# Side-chain swaps in a minibinder for adenine phosphoribosyltransferase

The target is a plant adenine phosphoribosyltransferase, the enzyme that recycles adenine into AMP. The binding site is made largely of loops, with some strand and helix, and mixes nonpolar and charged residues.

Target sequence: MFAEENGLFGDPRIKAISDAIRVVPHFPKPGIMFQDITTLLLDPKAFRYTIDIFVDRYRDKNISLVAGVEARGFIFGPPIALAIGAKFVPLRKPRKLPGEVISEAYVLEYGTDCLEMHVGAVQPGESVLIVDDLVATGGTLSAAIRLLERAGAEVVECACVIGLPLVKGNWKLNGVPLYVLVEPRLDDLERTL

Starting binder, 63 residues: GMSRKELEKYLKELKADKKEAQYQYKRYYDSDDDDAWVMVRAYEQMINLIQLRINRVKERLAQ

The two are predicted to dock like this:
């Protein structure tokens, strides 16, 4: 459980958030217990708790920009940005943004993740929070970090609602801390045979 | 548990499953389908879980 490490040990809001995330059994394949964020969005109380926790953490960290990773970072990012007085910048898959973009690819053993943002969205020296719904390998978030750093940003942290058990367990991506509200146990992510 | 021979067979199966999941991940990642992002997340989770299983089998084989 992330609660003790993220300063939320025993916080009833974490249980409410975790309980609101529906498991879709055997999706996409038999044995996989997929963590579906959409049911959290259908629970207004749990959704509010999620936003409140992030806002409470970030309001005093001098963040001027919240970057949301497509597509579910677009759900959590704007409420946070609005509440802390920061601008919001979408990070999207290639060929989704109109106009001039900056792109960054992250090479994985099985392919490439790639993200783009508008040229000029970030001013050099801005302090940035990166937001997504879920982190697994960290490849997408690593690409987001590099993209924003290339634009001159100071990336303060990456924030996610769900963190899958880390393959190479650590809580930092390229020196940037990772803040996660809920970490399902491995036994909760798959059905034992 | 599993014998060393059974673990080696399981490792081979896990690697094949991982390769197939990686193929599906890339296919959906490159898709313009509105629902592709759900499938990207699902296969991302699947790849992660398979790799954790691979790591555990490798640790047992090293003992």
């Amino acid at each position: 459980m992330f609660a003790e490490e993220n300063g939320l040990f025993g916080d009833p809001r974490i249980k409410a958030i975790s309980d609101a995330i529906r498991v879709v059994p055997h999706f996409p394949k038999p044995g996989i217990m997929f963590q579906d964020i959409t049911t959290l969005l259908l629970d207004p109380k749990a959704f509010r708790y999620t936003i409140d926790i992030f806002v409470d953490r970030y309001r005093d960290k001098n963040i001027s920009l919240v970057a949301g990773v497509e597509a579910r970072g677009f759900i959590f990012g704007p409420p946070i940005a609005l509440a802390i007085g920061a601008k919001f910048v979408p990070l999207r898959k290639p060929r989704k943004l109109p106009g001039e973009v900056i792109s960054e690819a992250y090479v994985l053993e099985y392919g490439t993740d790639c993200l783009e943002m508008h040229v000029g969205a970030v001013q050099p020296g801005e302090s940035v929070l990166i937001v997504d719904d879920l982190v697994a390998t960290g490849g997408t978030l690593s690409a987001a970090i590099r993209l924003l750093e290339r634009a001159g940003a100071e990336v303060v942290e990456c924030a996610c609602v769900i963190g899958l058990p880390l393959v190479k367990g650590n809580w930092k991506l390229n020196g940037v801390p990772l803040y996660v509200l809920v970490e399902p146990r491995l036994d909760d992510l798959e059905r034992t045979l | 548990g599993m014998s060393r021979k059974e673990l080696e067979k399981y490792l081979k199966e896990l690697k094949a499953d991982k390769k197939e999941a990686q193929y599906q991940y890339k296919r959906y990642y490159d898709s313009d389908d509105d629902d592709a992002w759900v499938m990207v997340r699902a296969y991302e989770q699947m790849i992660n879980l398979i790799q954790l299983r691979i790591n555990r089998v490798k640790e047992r084989l090293a003992q």

All structures and binding effects here come from computation, not measurement.

## 1. A42I/M46R/R53E

On the binder's second helix, Ala42 nestles against target Phe27, Pro28 and Phe34, Met46 touches target Lys29, and Arg53 pairs with target Glu190. Does A42I/M46R/R53E improve the fit?

Result: No, predicted binding worsens, and no reliable pose emerges. Crowding at position 42 or charge repulsion at 46 and 53 could be responsible.

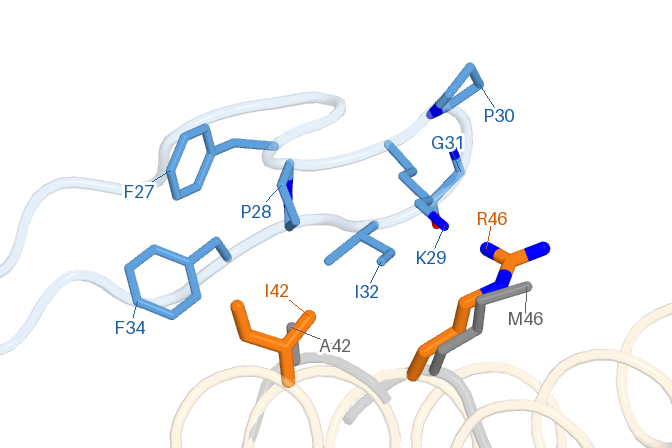
A42I and M46R, with old side chains gray, new ones orange, and target residues including Phe27, Lys29 and Phe34 blue. In every panel, a dashed line is a polar contact in that particular model; the description keeps to bonds found in a majority of the models.

## 2. N48S

The binder's Asn48, on the second helix, touches target Leu164 and hydrogen-bonds to the backbone of target Pro165. Does N48S strengthen the binder's hold?

Result: Yes, modelled binding strengthens, and the swap is kept. Ser48 hydrogen-bonds to the backbone of target Ala136, while binder Gln51 and Leu52 move onto target Leu166. A smaller polar side chain may let the helix settle better.

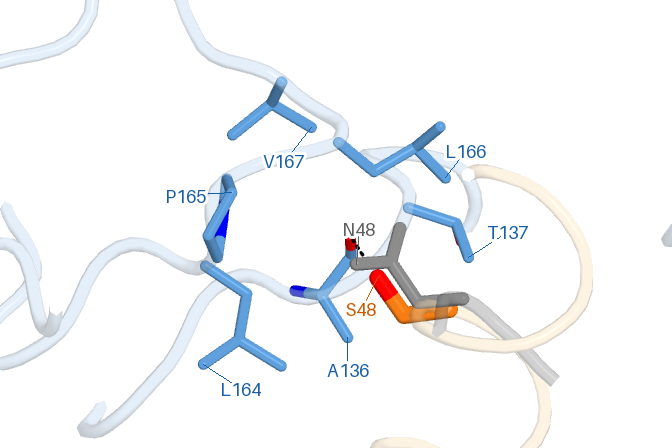
N48S beside target Ala136, Leu164 and Pro165.

## 3. R41H/L49I

On the same helix, binder Arg41 forms salt bridges with target Asp132 and Asp133 and touches target Phe34 and Arg72. Binder Leu49 meets target Leu189. True or false: would R41H/L49I outperform the best design so far?

Result: True, by prediction, and both swaps stay. His41 keeps the target Phe34 contact and hydrogen-bonds to target Arg72, while Ile49 meets target Ile32 and Glu190. Relieving repulsion between the arginines may outweigh the lost salt bridges, though neither swap is tested alone.

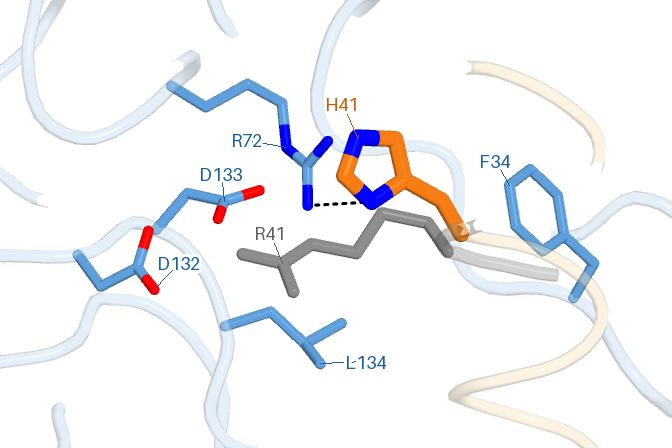
R41H among target Phe34, Arg72, Asp132 and Asp133.

## 4. Y43F/E44Q/M46F

Midway along the binder's second helix, Tyr43 touches target Pro28, Glu44 target Ala136, and Met46 target Pro28, Lys29 and Ile32. What verdict describes the predicted effect of Y43F/E44Q/M46F?

Result: Decline. It is large and leaves no dependable pose. The lost hydroxyl, the lost charge and the rigid ring replacing methionine are all possible causes.

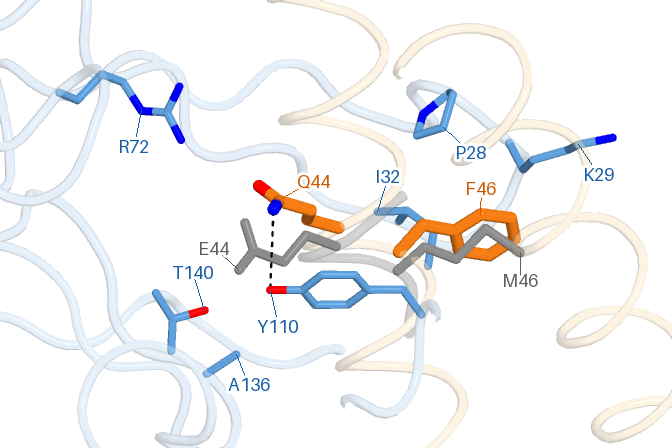
M46F and E44Q near target Pro28, Ile32, Arg72 and Ala136.

## 5. Q22M/V38L/L52F

Gln22, on the binder's first helix, rests against target Tyr110. On its second, Val38 touches target Phe27, and Leu52 target Pro165 and Leu166. What does Q22M/V38L/L52F do to binding?

Result: Computed binding becomes stronger, and all three carry forward. Each keeps its partners, Met22 adds target Glu109, and binder Met2, Leu7 and Tyr10 reach the target's C-terminal tail. Burying more nonpolar surface probably helps, but no single swap can be credited.

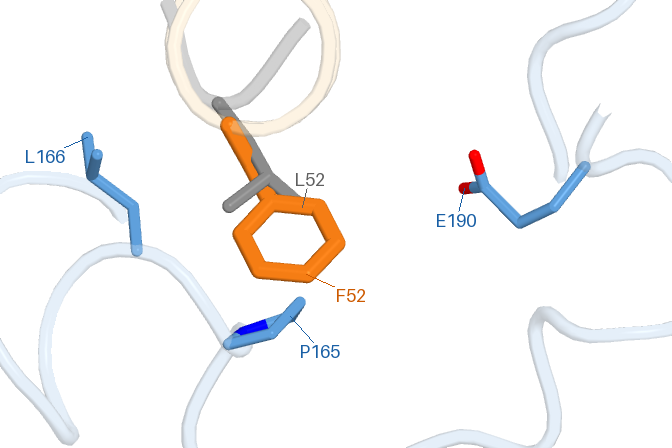
L52F beside target Pro165, Leu166 and Glu190.

## 6. Y10F/Y43M/Q51K

In the binder, first-helix Tyr10 touches target Arg191 and Leu193, Tyr43 target Pro28 and Lys29, and Gln51 target Leu166. Should Y10F/Y43M/Q51K go into affinity maturation?

Result: No, it is predicted to undermine binding severely. Lys51 gains a salt bridge to target Glu109, but Met43 keeps only target Pro28, Phe10 shifts to target Leu189, and binder Met2 and Leu7 leave target Leu193. The lost packing may outweigh the new charge pair.

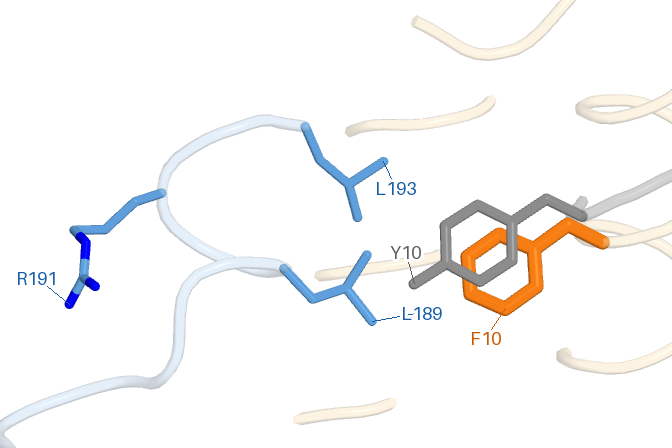
Y10F near target Leu189, Arg191 and Leu193.

## 7. G1Y/Y43W

The binder's N-terminal Gly1 grazes target Thr192 and Leu193, and its Tyr43 lies against target Pro28 and Lys29. Does G1Y/Y43W improve complementarity?

Result: No, modelled binding is far worse. Trp43 keeps the same partners and Tyr1 only brushes target Thr192. Binder Met2, Leu7 and Tyr10 lose or change contacts on the target's tail, suggesting that the added bulk disturbs the fit.

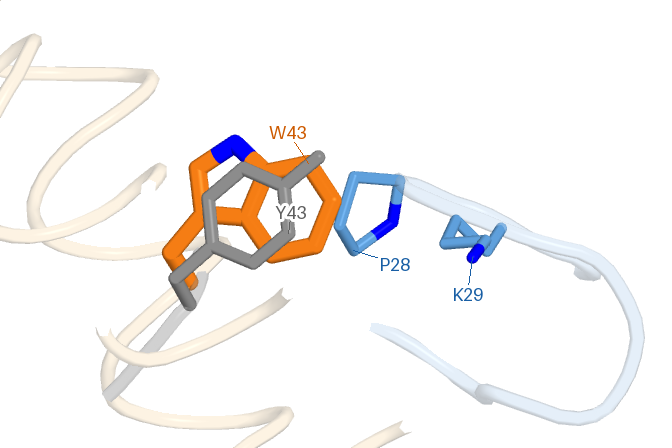
Y43W against target Pro28 and Lys29.

## 8. Y10Q/E44S/S48Y

Binder Tyr10 rests on the target's tail, while binder Glu44 and Ser48 both meet target Ala136. Does Y10Q/E44S/S48Y tighten the binder's grip?

Result: No, predicted binding gets much weaker, and the binder cannot be placed reliably. Tyrosine may be too large for position 48, although the other swaps could contribute.

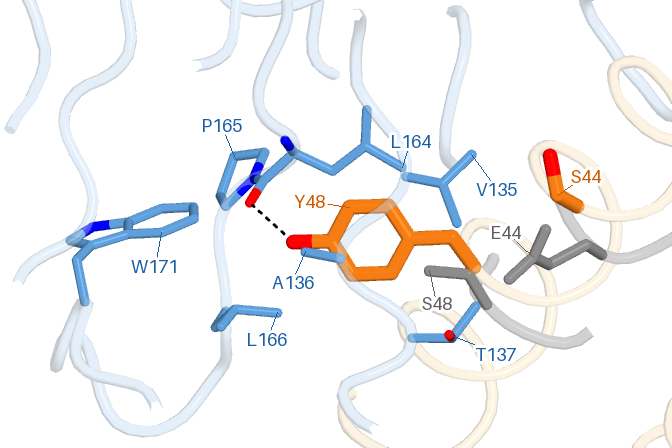
S48Y and E44S near target Ala136, Leu164 and Pro165.

## 9. M39F

Met39, on the binder's second helix, leans on target Phe27. True or false: would M39F beat the best design so far?

Result: False, it is expected to underperform. Phe39 still touches target Phe27, so the contacts do not explain the loss. Flexible methionine may simply fit the ring better.

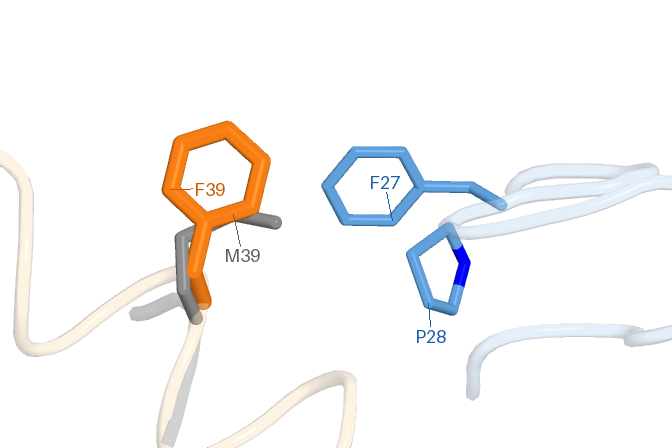
M39F beside target Phe27 and Pro28.

## 10. W37D

Trp37, early in the binder's second helix, lies against target Lys93. What is the predicted effect of W37D?

Result: Improvement. The swap is kept. Asp37 forms a salt bridge with target Lys93, whose positive charge probably suits a carboxylate better than a bulky ring.

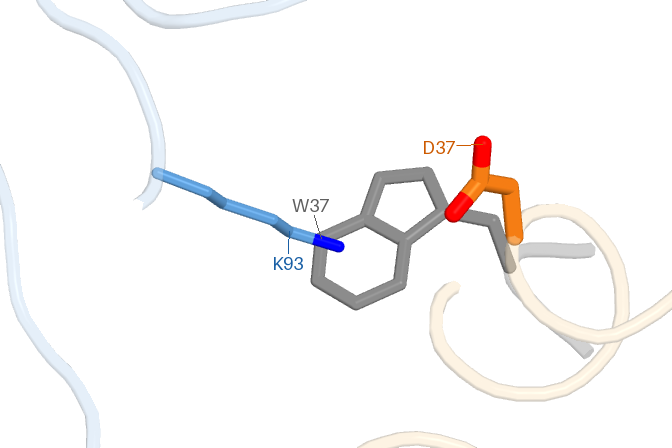
W37D beside target Lys93.

## 11. R53H

Binder Arg53 forms a salt bridge with target Glu190 and hydrogen-bonds to the backbone of target Gly31. What consequence does R53H have?

Result: Computed binding becomes far weaker. His53 only skims target Leu189 and Thr192, and binder Arg56 loses its hydrogen bond to target Arg191. Shorter and mostly neutral, histidine apparently cannot link the two loops.

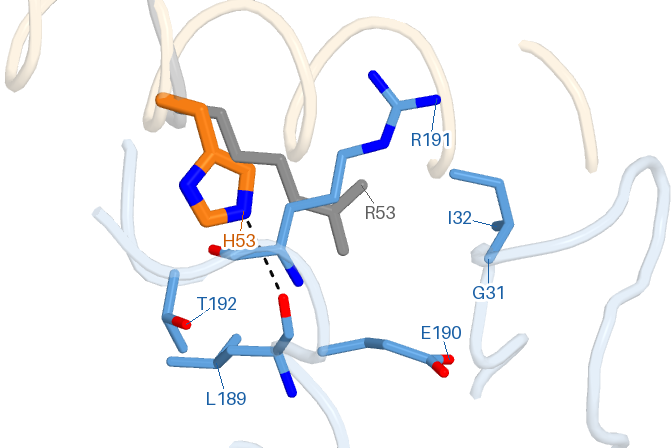
R53H near target Gly31, Leu189, Glu190 and Thr192.

## 12. K18E

Lys18, on the binder's first helix, forms a salt bridge with target Glu109. Does K18E belong in affinity maturation?

Result: Optional; predicted binding is about the same, and Lys18 stays. Glu18 now faces a like charge, so this salt bridge seems to matter little, or new hydrogen bonds from binder Tyr25 and Tyr29 compensate.

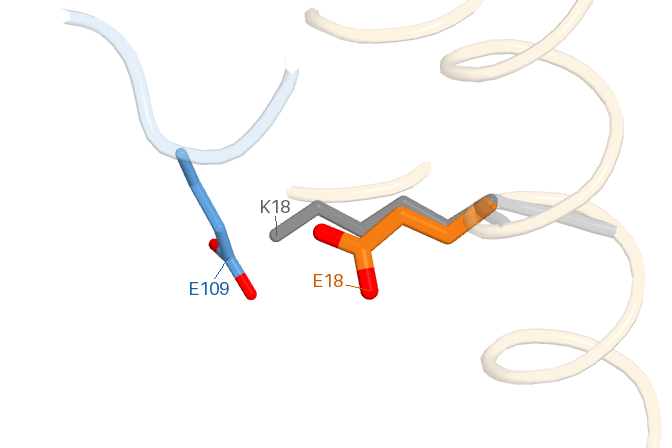
K18E beside target Glu109.

## 13. D37I/S48R

Binder Asp37 pairs with target Lys93, and binder Ser48 hydrogen-bonds to target Ala136. Does D37I/S48R make the surfaces match better?

Result: No, modelled binding worsens sharply. Ile37 makes no lasting contact, Arg48 reaches target Asp132 and Leu134, and the binder shifts position. The lost salt bridge, arginine's bulk or both may be responsible.

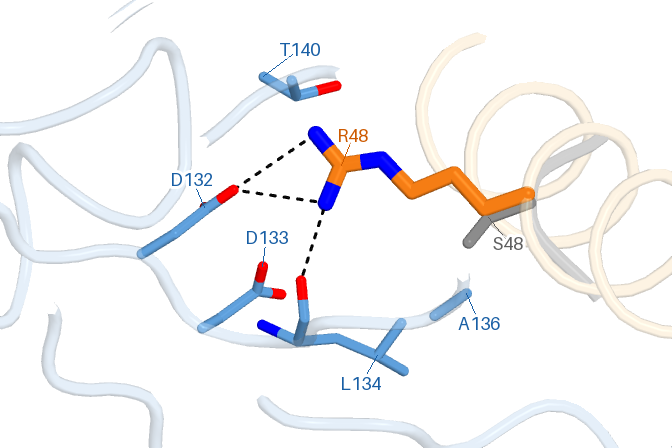
S48R near target Asp132, Leu134 and Ala136, with the old binder laid onto the new pose.

## 14. Y10H/E44R/N55Y

In the binder, Tyr10 touches target Arg191 and Leu193, Glu44 meets target Ala136, and second-helix Asn55 just reaches target Leu166. Does Y10H/E44R/N55Y strengthen the hold?

Result: No, predicted binding weakens. His10 keeps only target Leu193, Arg44 stays on target Ala136, and Tyr55 finds no stable partner. Looser packing on the tail may contribute, but the swaps cannot be separated.

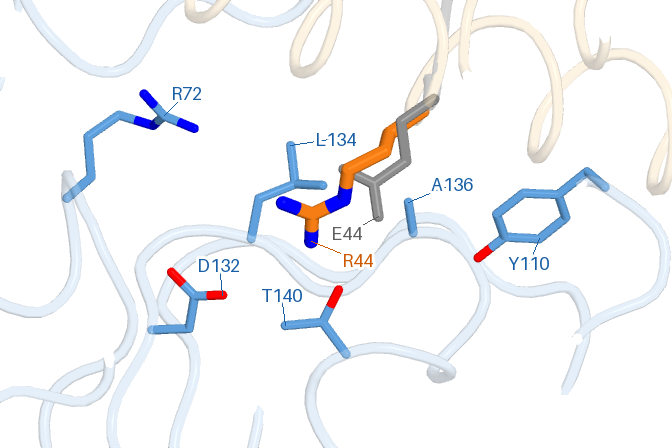
E44R near target Arg72, Tyr110 and Ala136.

## 15. K26R

Lys26, on the binder's first helix, brushes target Tyr110. True or false: would K26R outperform the best design so far?

Result: False, the two roughly tie in predicted binding, and Lys26 stays. Arg26 adds a salt bridge to target Asp113 and hydrogen bonds to the backbone of target Tyr110 and Thr112. The cost of shedding water may cancel these gains.

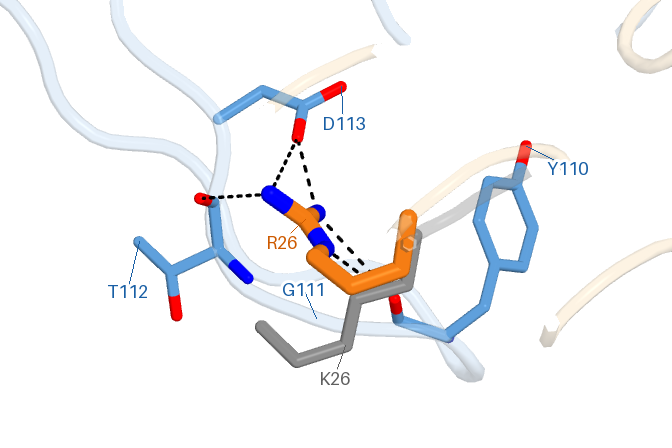
K26R beside target Tyr110, Thr112 and Asp113.

## 16. I49V

Binder Ile49 now rests against target Pro165. Which word sums up the predicted effect of I49V?

Result: None. Ile49 stays. Val49 touches target Ile32 instead, suggesting that either branched nonpolar side chain can serve.

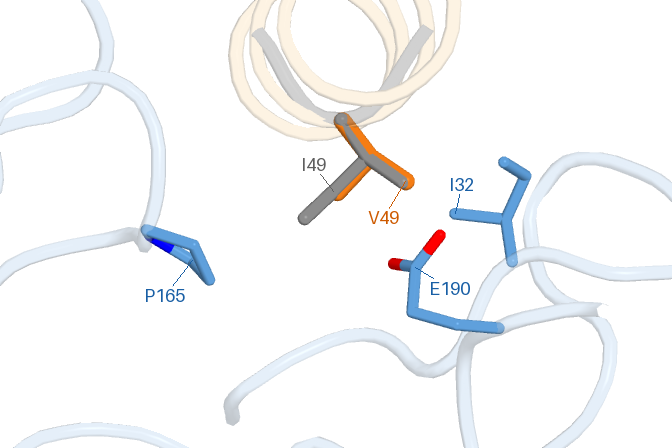
I49V near target Ile32, Pro165 and Glu190.

## What does this target want from a binder?

The overall best design is variant 10, which carries Q22M/W37D/V38L/R41H/N48S/L49I/L52F. It is predicted to bind far better than the start, with a confidently modelled interface.

Final sequence: GMSRKELEKYLKELKADKKEAMYQYKRYYDSDDDDADLMVHAYEQMISIIQFRINRVKERLAQ

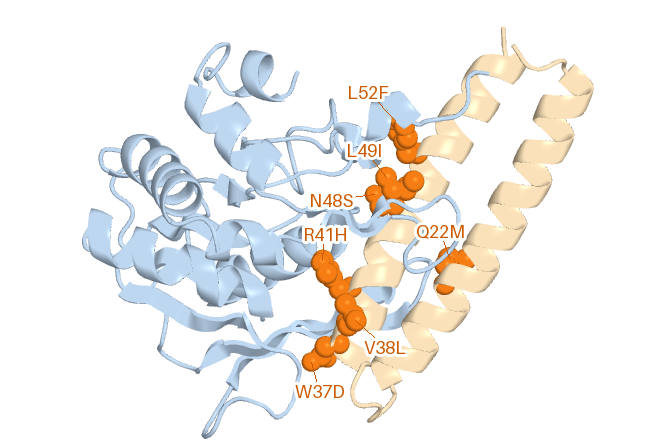
The final complex, with the target pale blue, the binder pale orange and side chains that differ from the start as orange spheres.

The binder's second helix carries most of the interface. The predictions most clearly favor a small hydrogen-bonding residue at 48 beside target Ala136, an acid at 37 facing target Lys93, arginine at 53 linking target Gly31 and Glu190, and methionine over phenylalanine at 39.

Less directly, from combined swaps, they favor binder His41 beside target Arg72 and nonpolar side chains at 22, 38, 49 and 52. They also favor keeping binder Ala42, Tyr43 and Met46 against the loop around target Pro28, Glu44 by target Ala136, and Tyr10 on the target's tail.

The predictions argue against shortening binder Arg53 to histidine and, with less certainty, against bulk at 48. Extra polar contacts, as at binder position 26, need not improve predicted binding.